# Fitting a nanobody to a Geminicoccus response regulator

Target, a response regulator from Geminicoccus (possibly one domain of it): MVILVAEDDGLTALAIEMALRTDGHEVLGPTGLVEEALQLAQSRTPDLALVDLELADGGDGIQIARQLHRRYEIPLLFTSASAERARAHVDVAIGLLRKPYDPQLVPRVIAFLSRLAHGELVAAVPRPLELFDPPRGVAALA

Starting nanobody: QVQLVESGGGLVQPGRSLRLSCAASGYVSPFATRAWYRQAPGKQRELVASIEDIFRIDYADSVKGRFTISRDNGKNTVYLQMNSLKPEDTAVYYCNVKRTEYWGQGTQVTVSS

Predicted complex (target, then binder):
């Protein structure tokens, strides 16, 4: 799949990118900049976006998320240390990866979403994923 | 470039069922919003059912409980199961991949006694 990663912490961004590429995904970014994220999405529409809400100076994860949602209507996950901040914007994202989490688990989250997209019966939402409005029959916690 | 082909329409009596298929050629994201619309003669095209945000399913009020949308990403195909068909369901049914403005040619569904 094609995954856009909006993350500006170099070690975290690298760990996420490597985990995704090892699982056969294409990665756009990583980037912490609104304009670069939008340019990447314009040139190659992502299947999913991972957007860090705690971007450094000059970055605004909420702005990235809202522009991606408005322009491309792609599914989007926040990454954040603050569940409260993420839940204030459930209109633009389907869920949250709450920090701290192991970037090696990101491919498992993607696989879970793929199973949901195929209509597979799943018992529980895997860690570290929190869905804001989970489908009927899926437990909110694993 | 994506081409969409609808099939499974036909003439049926009220109360019967039909299953529509929408096959896509070319790449369509497994997470892309897929939708069915219909257009009756002299009316505007209306949304019938959609799969959004990977798993969120919406239906028009007039079809809730009778129609079921589903997706098989392995076959790049979306289905519309239409049960308890009524004469007011008569229309050309179109499928769409949102954001791409790709539409099929449609499949006619006629419900008549």
């Amino acid at each position: 799949m094609v995954i856009l990663v909006a993350e500006d912490d170099g070690l975290t961004a690298l760990a996420i990118e490597m985990a995704l590429r090892t699982d056969g995904h294409e990665v756009l970014g990583p980037t912490g900049l609104v304009e670069e994220a939008l340019q990447l999405a314009q040139s190659r529409t992502p299947d999913l976006a991972l957007v860090d809400l705690e971007l450094a100076d000059g970055g605004d994860g909420i702005q990235i998320a809202r522009q991606l949602h408005r322009r491309y209507e792609i599914p989007l996950l926040f990454t954040s240390a603050s569940a409260e901040r993420a839940r204030a914007h459930v209109d633009v994202a389907i869920g949250l990866l709450r920090k701290p989490y192991d970037p090696q688990l990101v491919p498992r989250v993607i696989a879970f979403l793929s199973r949901l997209a195929h209509g597979e019966l799943v018992a529980a939402v895997p860690r570290p994923l929190e869905l804001f409005d989970p489908p009927r029959g899926v437990a909110a916690l694993a | 470039q994506v081409q969409l082909v609808e099939s499974g329409g036909g003439l049926v009596q009220p109360g019967r069922s039909l299953r529509l298929s929408c096959a896509a050629s070319g790449y369509v994201s497994p997470f892309a919003t897929r939708a069915w619309y219909r257009q009756a003669p002299g009316k505007q095209r209306e949304l019938v059912a959609s799969i959004e945000d990977i798993f969120r399913i919406d239906y028009a009020d007039s079809v809730k409980g009778r129609f079921t949308i589903s997706r098989d990403n392995g076959k790049n195909t979306v289905y519309l199961q239409m049960n308890s068909l009524k004469p007011e369901d008569t229309a050309v049914y179109y499928c769409n991949v949102k954001r791409t403005e790709y539409w099929g040619q449609g499949t006619q569904v006629t419900v008549s006694s």

The site combines nonpolar target residues, including Leu48, Pro75, Ile94, Leu113, Leu116 and Ala117, with the acidic Asp47, Glu73 and Asp133. Initially, the binder's Phe31 in CDR1 and its Ile54 and Phe55 in CDR2 cover the nonpolar surface, while CDR3 rests against target Tyr72, Glu73 and Ile74. Numbering is sequential along each chain, not by an antibody scheme.

Every structure and every shift in binding here is predicted rather than measured. Each step makes its changes to the running best, beginning with the starting nanobody.

## CDR1, CDR2 and the nonpolar surface

Step 1. Are tyrosine in place of Glu52, serine in place of Asp53 and tyrosine in place of Phe55 favourable for binding?

Result: Yes, highly favourable by prediction, and all three CDR2 changes are kept. Tyr55 retains target Leu116 and Pro135, trades Leu131 for Ile94, and hydrogen-bonds to Asp133, as a phenylalanine side chain cannot. Ser53 only grazes the target, and Tyr52 has no lasting contact. Binder Arg56 gains hydrogen bonds to the target backbone at Val90 and Ala93. Shedding two negative charges near an acidic site may also help, but no change can be credited alone.

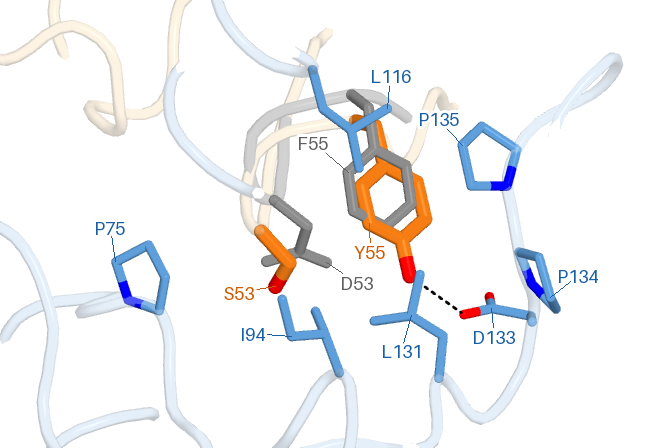
Tyr55 and Ser53 (orange) replace the old side chains (gray) near target Pro75, Ile94, Leu116 and Asp133 (blue). Dashes in these pictures mark polar contacts in a single prediction; a bond that most other predictions lack is treated as absent in the text.

Step 2. Are tyrosine in place of Phe31, histidine in place of Thr33 and alanine in place of Ser53 likely to harm binding?

Result: Yes, they are predicted to be very harmful. Tyr31 and His33 add hydrogen bonds to target Ser114 and Glu73 respectively, but the ring at 31 loses target Leu48 and Leu113. The new bonds may not repay the lost nonpolar packing.

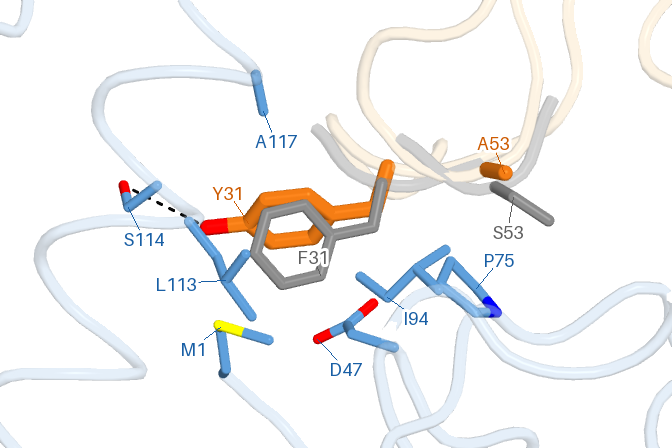
The changes to Tyr31 and Ala53, near target Ile94, Leu113 and Ser114.

Step 3. Is the version with arginine in place of Phe31 and asparagine in place of Ser53 a better binder than the running best?

Result: No, it is a far poorer binder in the model. No reliable bound arrangement emerges, though a charged side chain plausibly suits the target leucines badly.

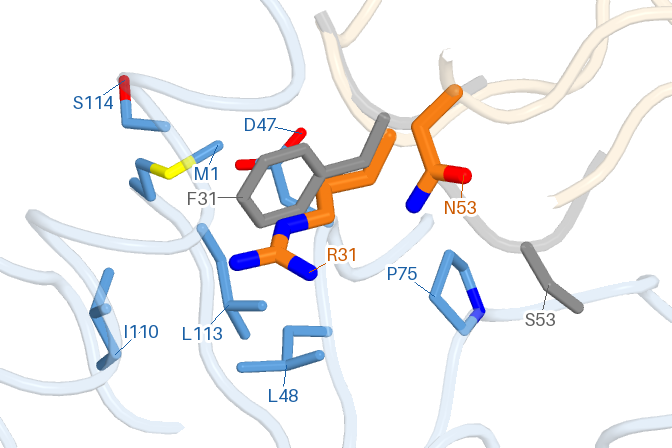
The changes to Arg31 and Asn53, overlaid on the earlier pose near target Leu48, Pro75 and Leu113.

Step 4. Do aspartate in place of Pro30, tryptophan in place of Tyr55 and asparagine in place of Arg56 favour binding or disfavour it?

Result: They strongly disfavour predicted binding. Trp55 reaches more target leucines, and Asp30 hydrogen-bonds to target Ser114 and His118. However, Asn56 loses arginine's backbone bonds and its salt bridge to target Asp133, which may outweigh those gains.

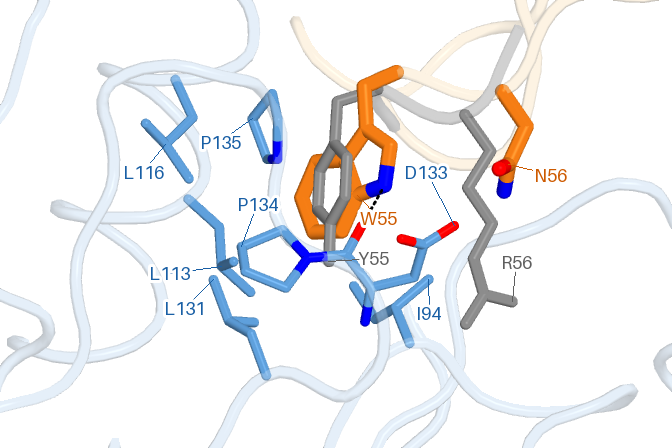
The changes to Trp55 and Asn56, near target Ile94, Leu116 and Asp133.

Step 5. With histidine in place of Tyr27 and aspartate in place of Tyr55, is the binder stronger or weaker?

Result: Much weaker, as computed. His27 in CDR1 gains a hydrogen bond to target Asp47, but Asp55 keeps only target Pro135. Losing the ring and bringing a negative charge near target Asp133 are both plausible costs.

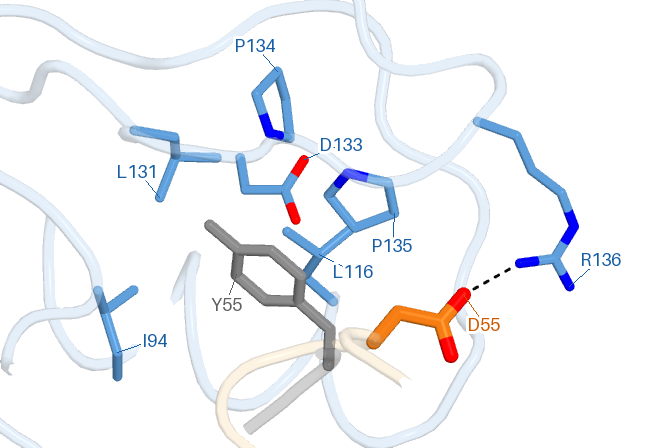
The change to Asp55, near target Ile94, Asp133 and Pro135.

## Across the CDR loops

Step 6. Will tyrosine in place of Phe31 and asparagine in place of Lys98 let the binder engage the target more strongly?

Result: No, it is expected to engage far less strongly. The complex is too uncertain to read. The changes add a hydroxyl to a ring among nonpolar residues and remove CDR3's positive charge beside target Glu73, and either could hurt.

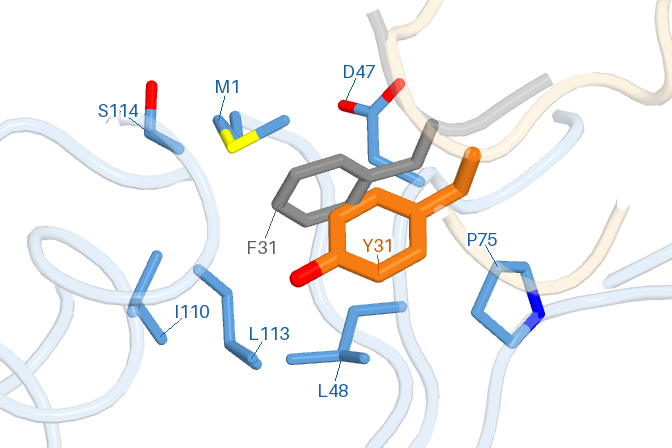
The change to Tyr31, overlaid on the earlier pose near target Leu48 and Leu113.

Step 7. Are alanine in place of Pro30, glycine in place of Phe31 and histidine in place of Arg99 favourable for binding?

Result: No, the prediction is very unfavourable, with no dependable placement of the binder. Glycine presumably leaves the ring's space empty. Proline's contacts with target Met1 and His118, and arginine's with target Tyr72, may also suffer.

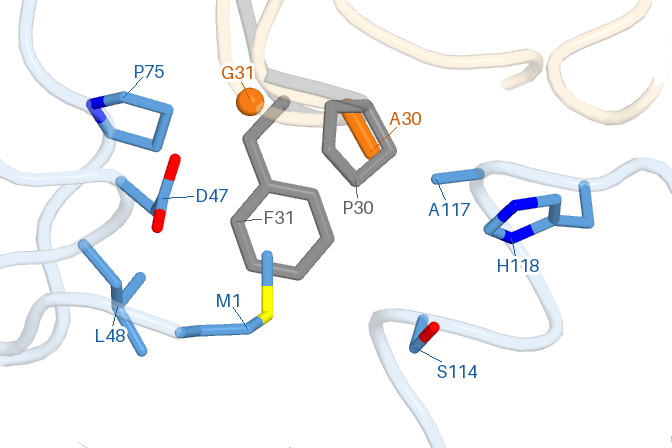
The changes to Gly31 and Ala30, overlaid on the earlier pose near target Met1, Leu48 and His118.

Step 8. Are leucine in place of Ile54 and serine in place of Arg99 likely to harm binding?

Result: No, they are predicted to be beneficial, and both carry forward. Leu54 touches the same target residues as isoleucine (Pro75, Ile94, Leu113 and Ala117), while Ser99 merely brushes target Thr45 and Tyr72. Binder Phe31, Thr33 and Tyr52 gain contacts with target Pro75, Glu73 and His69 respectively. The loops may settle better, though contacts at the changed positions do not explain the gain.

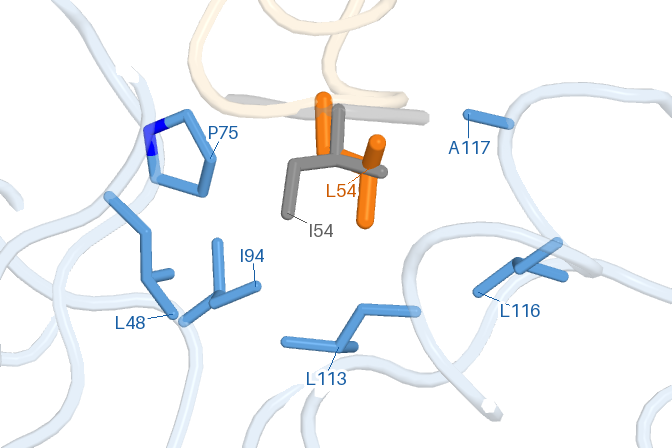
The change to Leu54, near target Pro75, Ile94, Leu113 and Ala117.

## Around target Asp133 and Glu73

Step 9. Is the version with phenylalanine in place of both Tyr55 and Arg56 a better binder than the running best?

Result: No, it is modelled as a far poorer binder. Phe56 lies against target His69 and Asp91 through Ile94, but arginine's backbone bonds disappear, as do both polar links to target Asp133. This patch seems to need polar partners as well as packing.

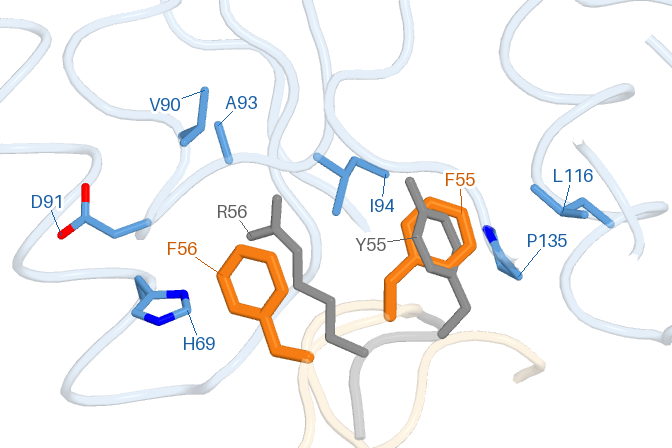
The changes to Phe55 and Phe56, near target His69, Ile94 and Pro135.

Step 10. Do methionine in place of Arg34, asparagine in place of Asp58 and arginine in place of Lys98 favour binding or disfavour it?

Result: They sharply disfavour it in the prediction. Positions 34 and 58 have no stable target contact before or after. Arg98 keeps the salt bridge to target Glu73 but loses lysine's packing there, and binder Asn73 loses its bond to the backbone of target Ala117. These small differences do not readily explain so large a drop.

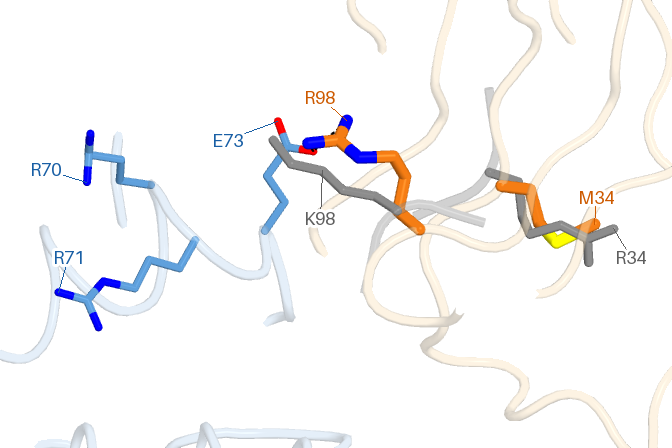
The changes to Arg98 and Met34, with target Arg70, Arg71 and Glu73.

Step 11. With tyrosine in place of Leu54 and aspartate in place of Tyr55, is the binder stronger or weaker?

Result: Far weaker by prediction, with no trustworthy complex. Tyrosine may be too bulky for leucine's space by target Pro75 and Leu113, and Asp55 again risks repelling target Asp133.

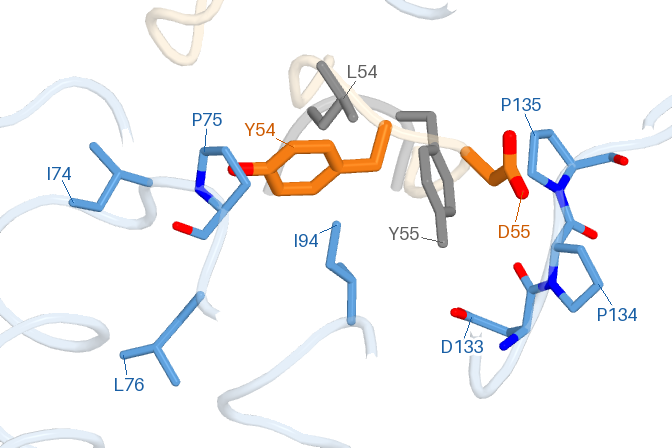
The changes to Tyr54 and Asp55, overlaid on the earlier pose near target Pro75, Ile94 and Asp133.

Step 12. Will serine in place of Thr33 and threonine in place of Ile57 let the binder engage the target more strongly?

Result: Yes, more strongly as modelled, and both join the running best. Thr33 bonds to the backbone of target Glu73, whereas the smaller Ser33 bonds to its side chain and nestles against it. That fit may help, although binder Lys98 loses its salt bridge there. Position 57 in CDR2 has no steady contact either way, but an indirect contribution remains possible.

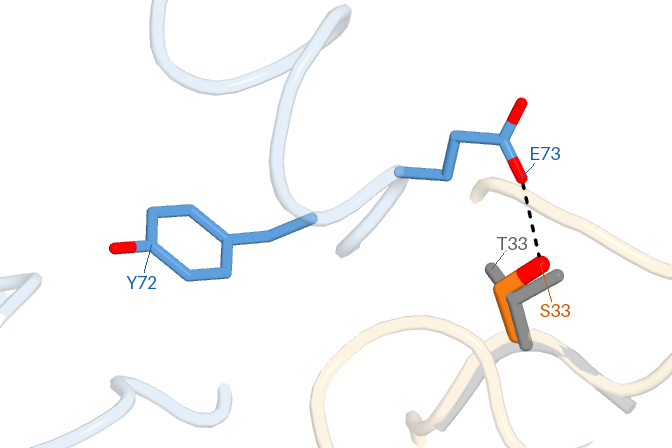
The change to Ser33, beside target Tyr72 and Glu73.

## CDR2 and its neighbours near target Pro75

Step 13. Are proline in place of Ser53 and phenylalanine in place of Ser99 favourable for binding?

Result: No, they are computed to be very unfavourable, and the binder's position is uncertain. Ser53 shares a backbone-to-backbone hydrogen bond with target Glu73, which proline, rigid and lacking an amide hydrogen, could disrupt. Phe99 also adds bulk where serine only skims the target.

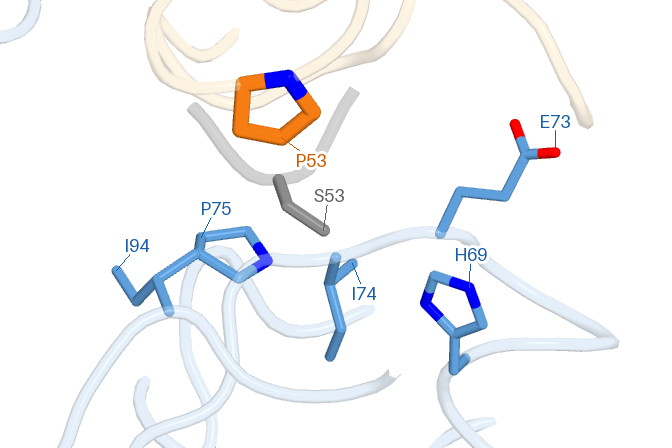
The change to Pro53, near target Glu73, Ile74 and Pro75.

Step 14. Are tyrosine in place of Phe31, aspartate in place of Ser53 and glutamine in place of Tyr55 likely to harm binding?

Result: Yes, severe harm is predicted. No reliable contacts are available, but the changes alter two well-packed rings and put an acid beside target Glu73, any of which could be costly.

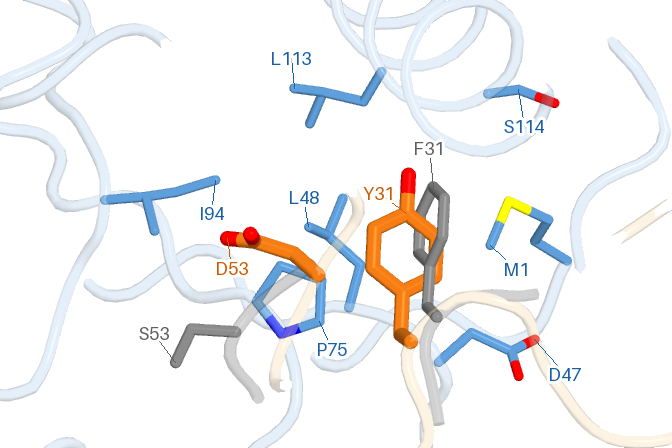
The changes to Tyr31 and Asp53, overlaid on the earlier pose near target Leu48, Pro75 and Ile94.

Step 15. Is the version with alanine in place of Pro30, glutamate in place of Ser33 and phenylalanine in place of Leu54 a better binder than the running best?

Result: No, it is expected to be far poorer, and it finds no convincing fit. Glu33 might repel target Glu73, Phe54 might crowd leucine's space, and Ala30 might loosen the contact with target His118.

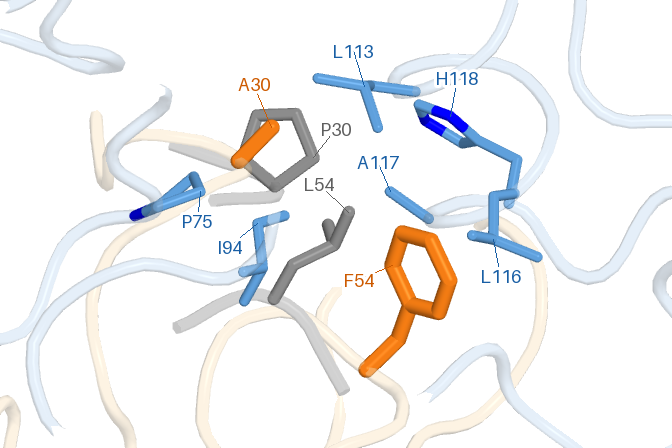
The changes to Phe54 and Ala30, overlaid on the earlier pose near target Pro75, Leu113 and His118.

Step 16. Do phenylalanine in place of Leu54, alanine in place of Tyr55 and tyrosine in place of Ser99 favour binding or disfavour it?

Result: They heavily disfavour computed binding, leaving the geometry unresolved. Alanine is too short to replace tyrosine's contacts with target Ile94, Leu116, Asp133 and Pro135, and the new rings apparently do not compensate.

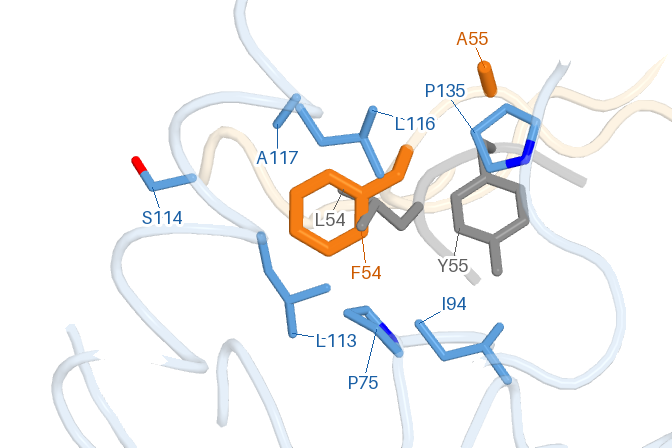
The changes to Phe54 and Ala55, overlaid on the earlier pose near target Pro75, Leu116 and Pro135.

Step 17. With leucine in place of both Tyr52 and Ser53, is the binder stronger or weaker?

Result: Much weaker in the model. Leu52 loses target His69, while Leu53 picks up target His69 and Val92 and keeps the backbone bond. Binder Arg56 loses its packing against target Ile94 and its salt bridge to Asp133, suggesting that the changes disturb the rest of CDR2.

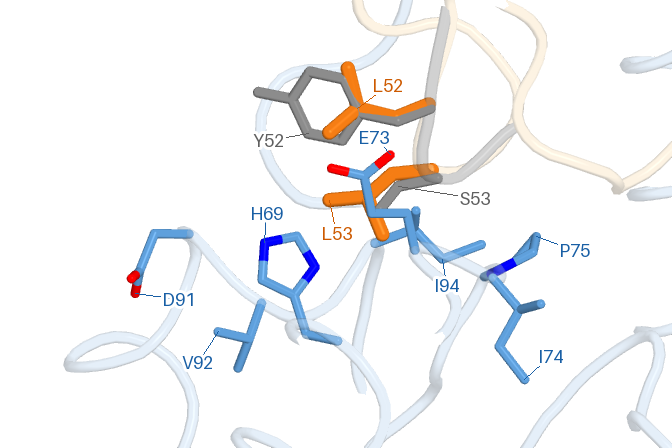
The changes to Leu52 and Leu53, near target His69, Glu73 and Val92.

## The whole interface

The best design comes from step 12 and is predicted to bind far better than the start. It carries the changes to Ser33, Tyr52, Ser53, Leu54, Tyr55, Thr57 and Ser99.

Final sequence: QVQLVESGGGLVQPGRSLRLSCAASGYVSPFASRAWYRQAPGKQRELVASIYSLYRTDYADSVKGRFTISRDNGKNTVYLQMNSLKPEDTAVYYCNVKSTEYWGQGTQVTVSS

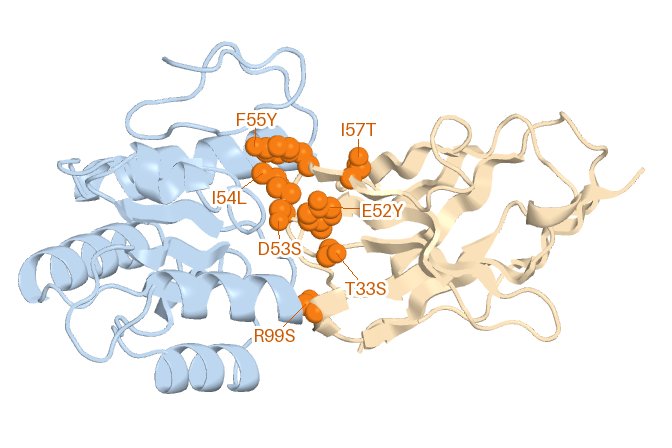
The final complex, with the target pale blue, the binder pale orange and side chains that differ from the start as orange spheres.

Because the changes come in groups, preferences at single positions are inferences. The predictions favour a nonpolar centre, with phenylalanine at binder position 31 and an aliphatic side chain such as leucine at 54 covering target Pro75, Leu113 and Ala117. Beside it, they favour tyrosine at 55 and arginine at 56, which combine packing with polar links to target Asp133. Around target Glu73, they favour small serines at 33 and 53, supported by the binder's Tyr52 and Lys98.

The predictions disfavour designs that replace binder Phe31, Tyr55 or Arg56, put an aromatic ring at 54, put proline or a larger residue at 53, or bring acids near target Glu73 and Asp133. Extra contacts offer little predicted benefit when they come at the expense of these central ones.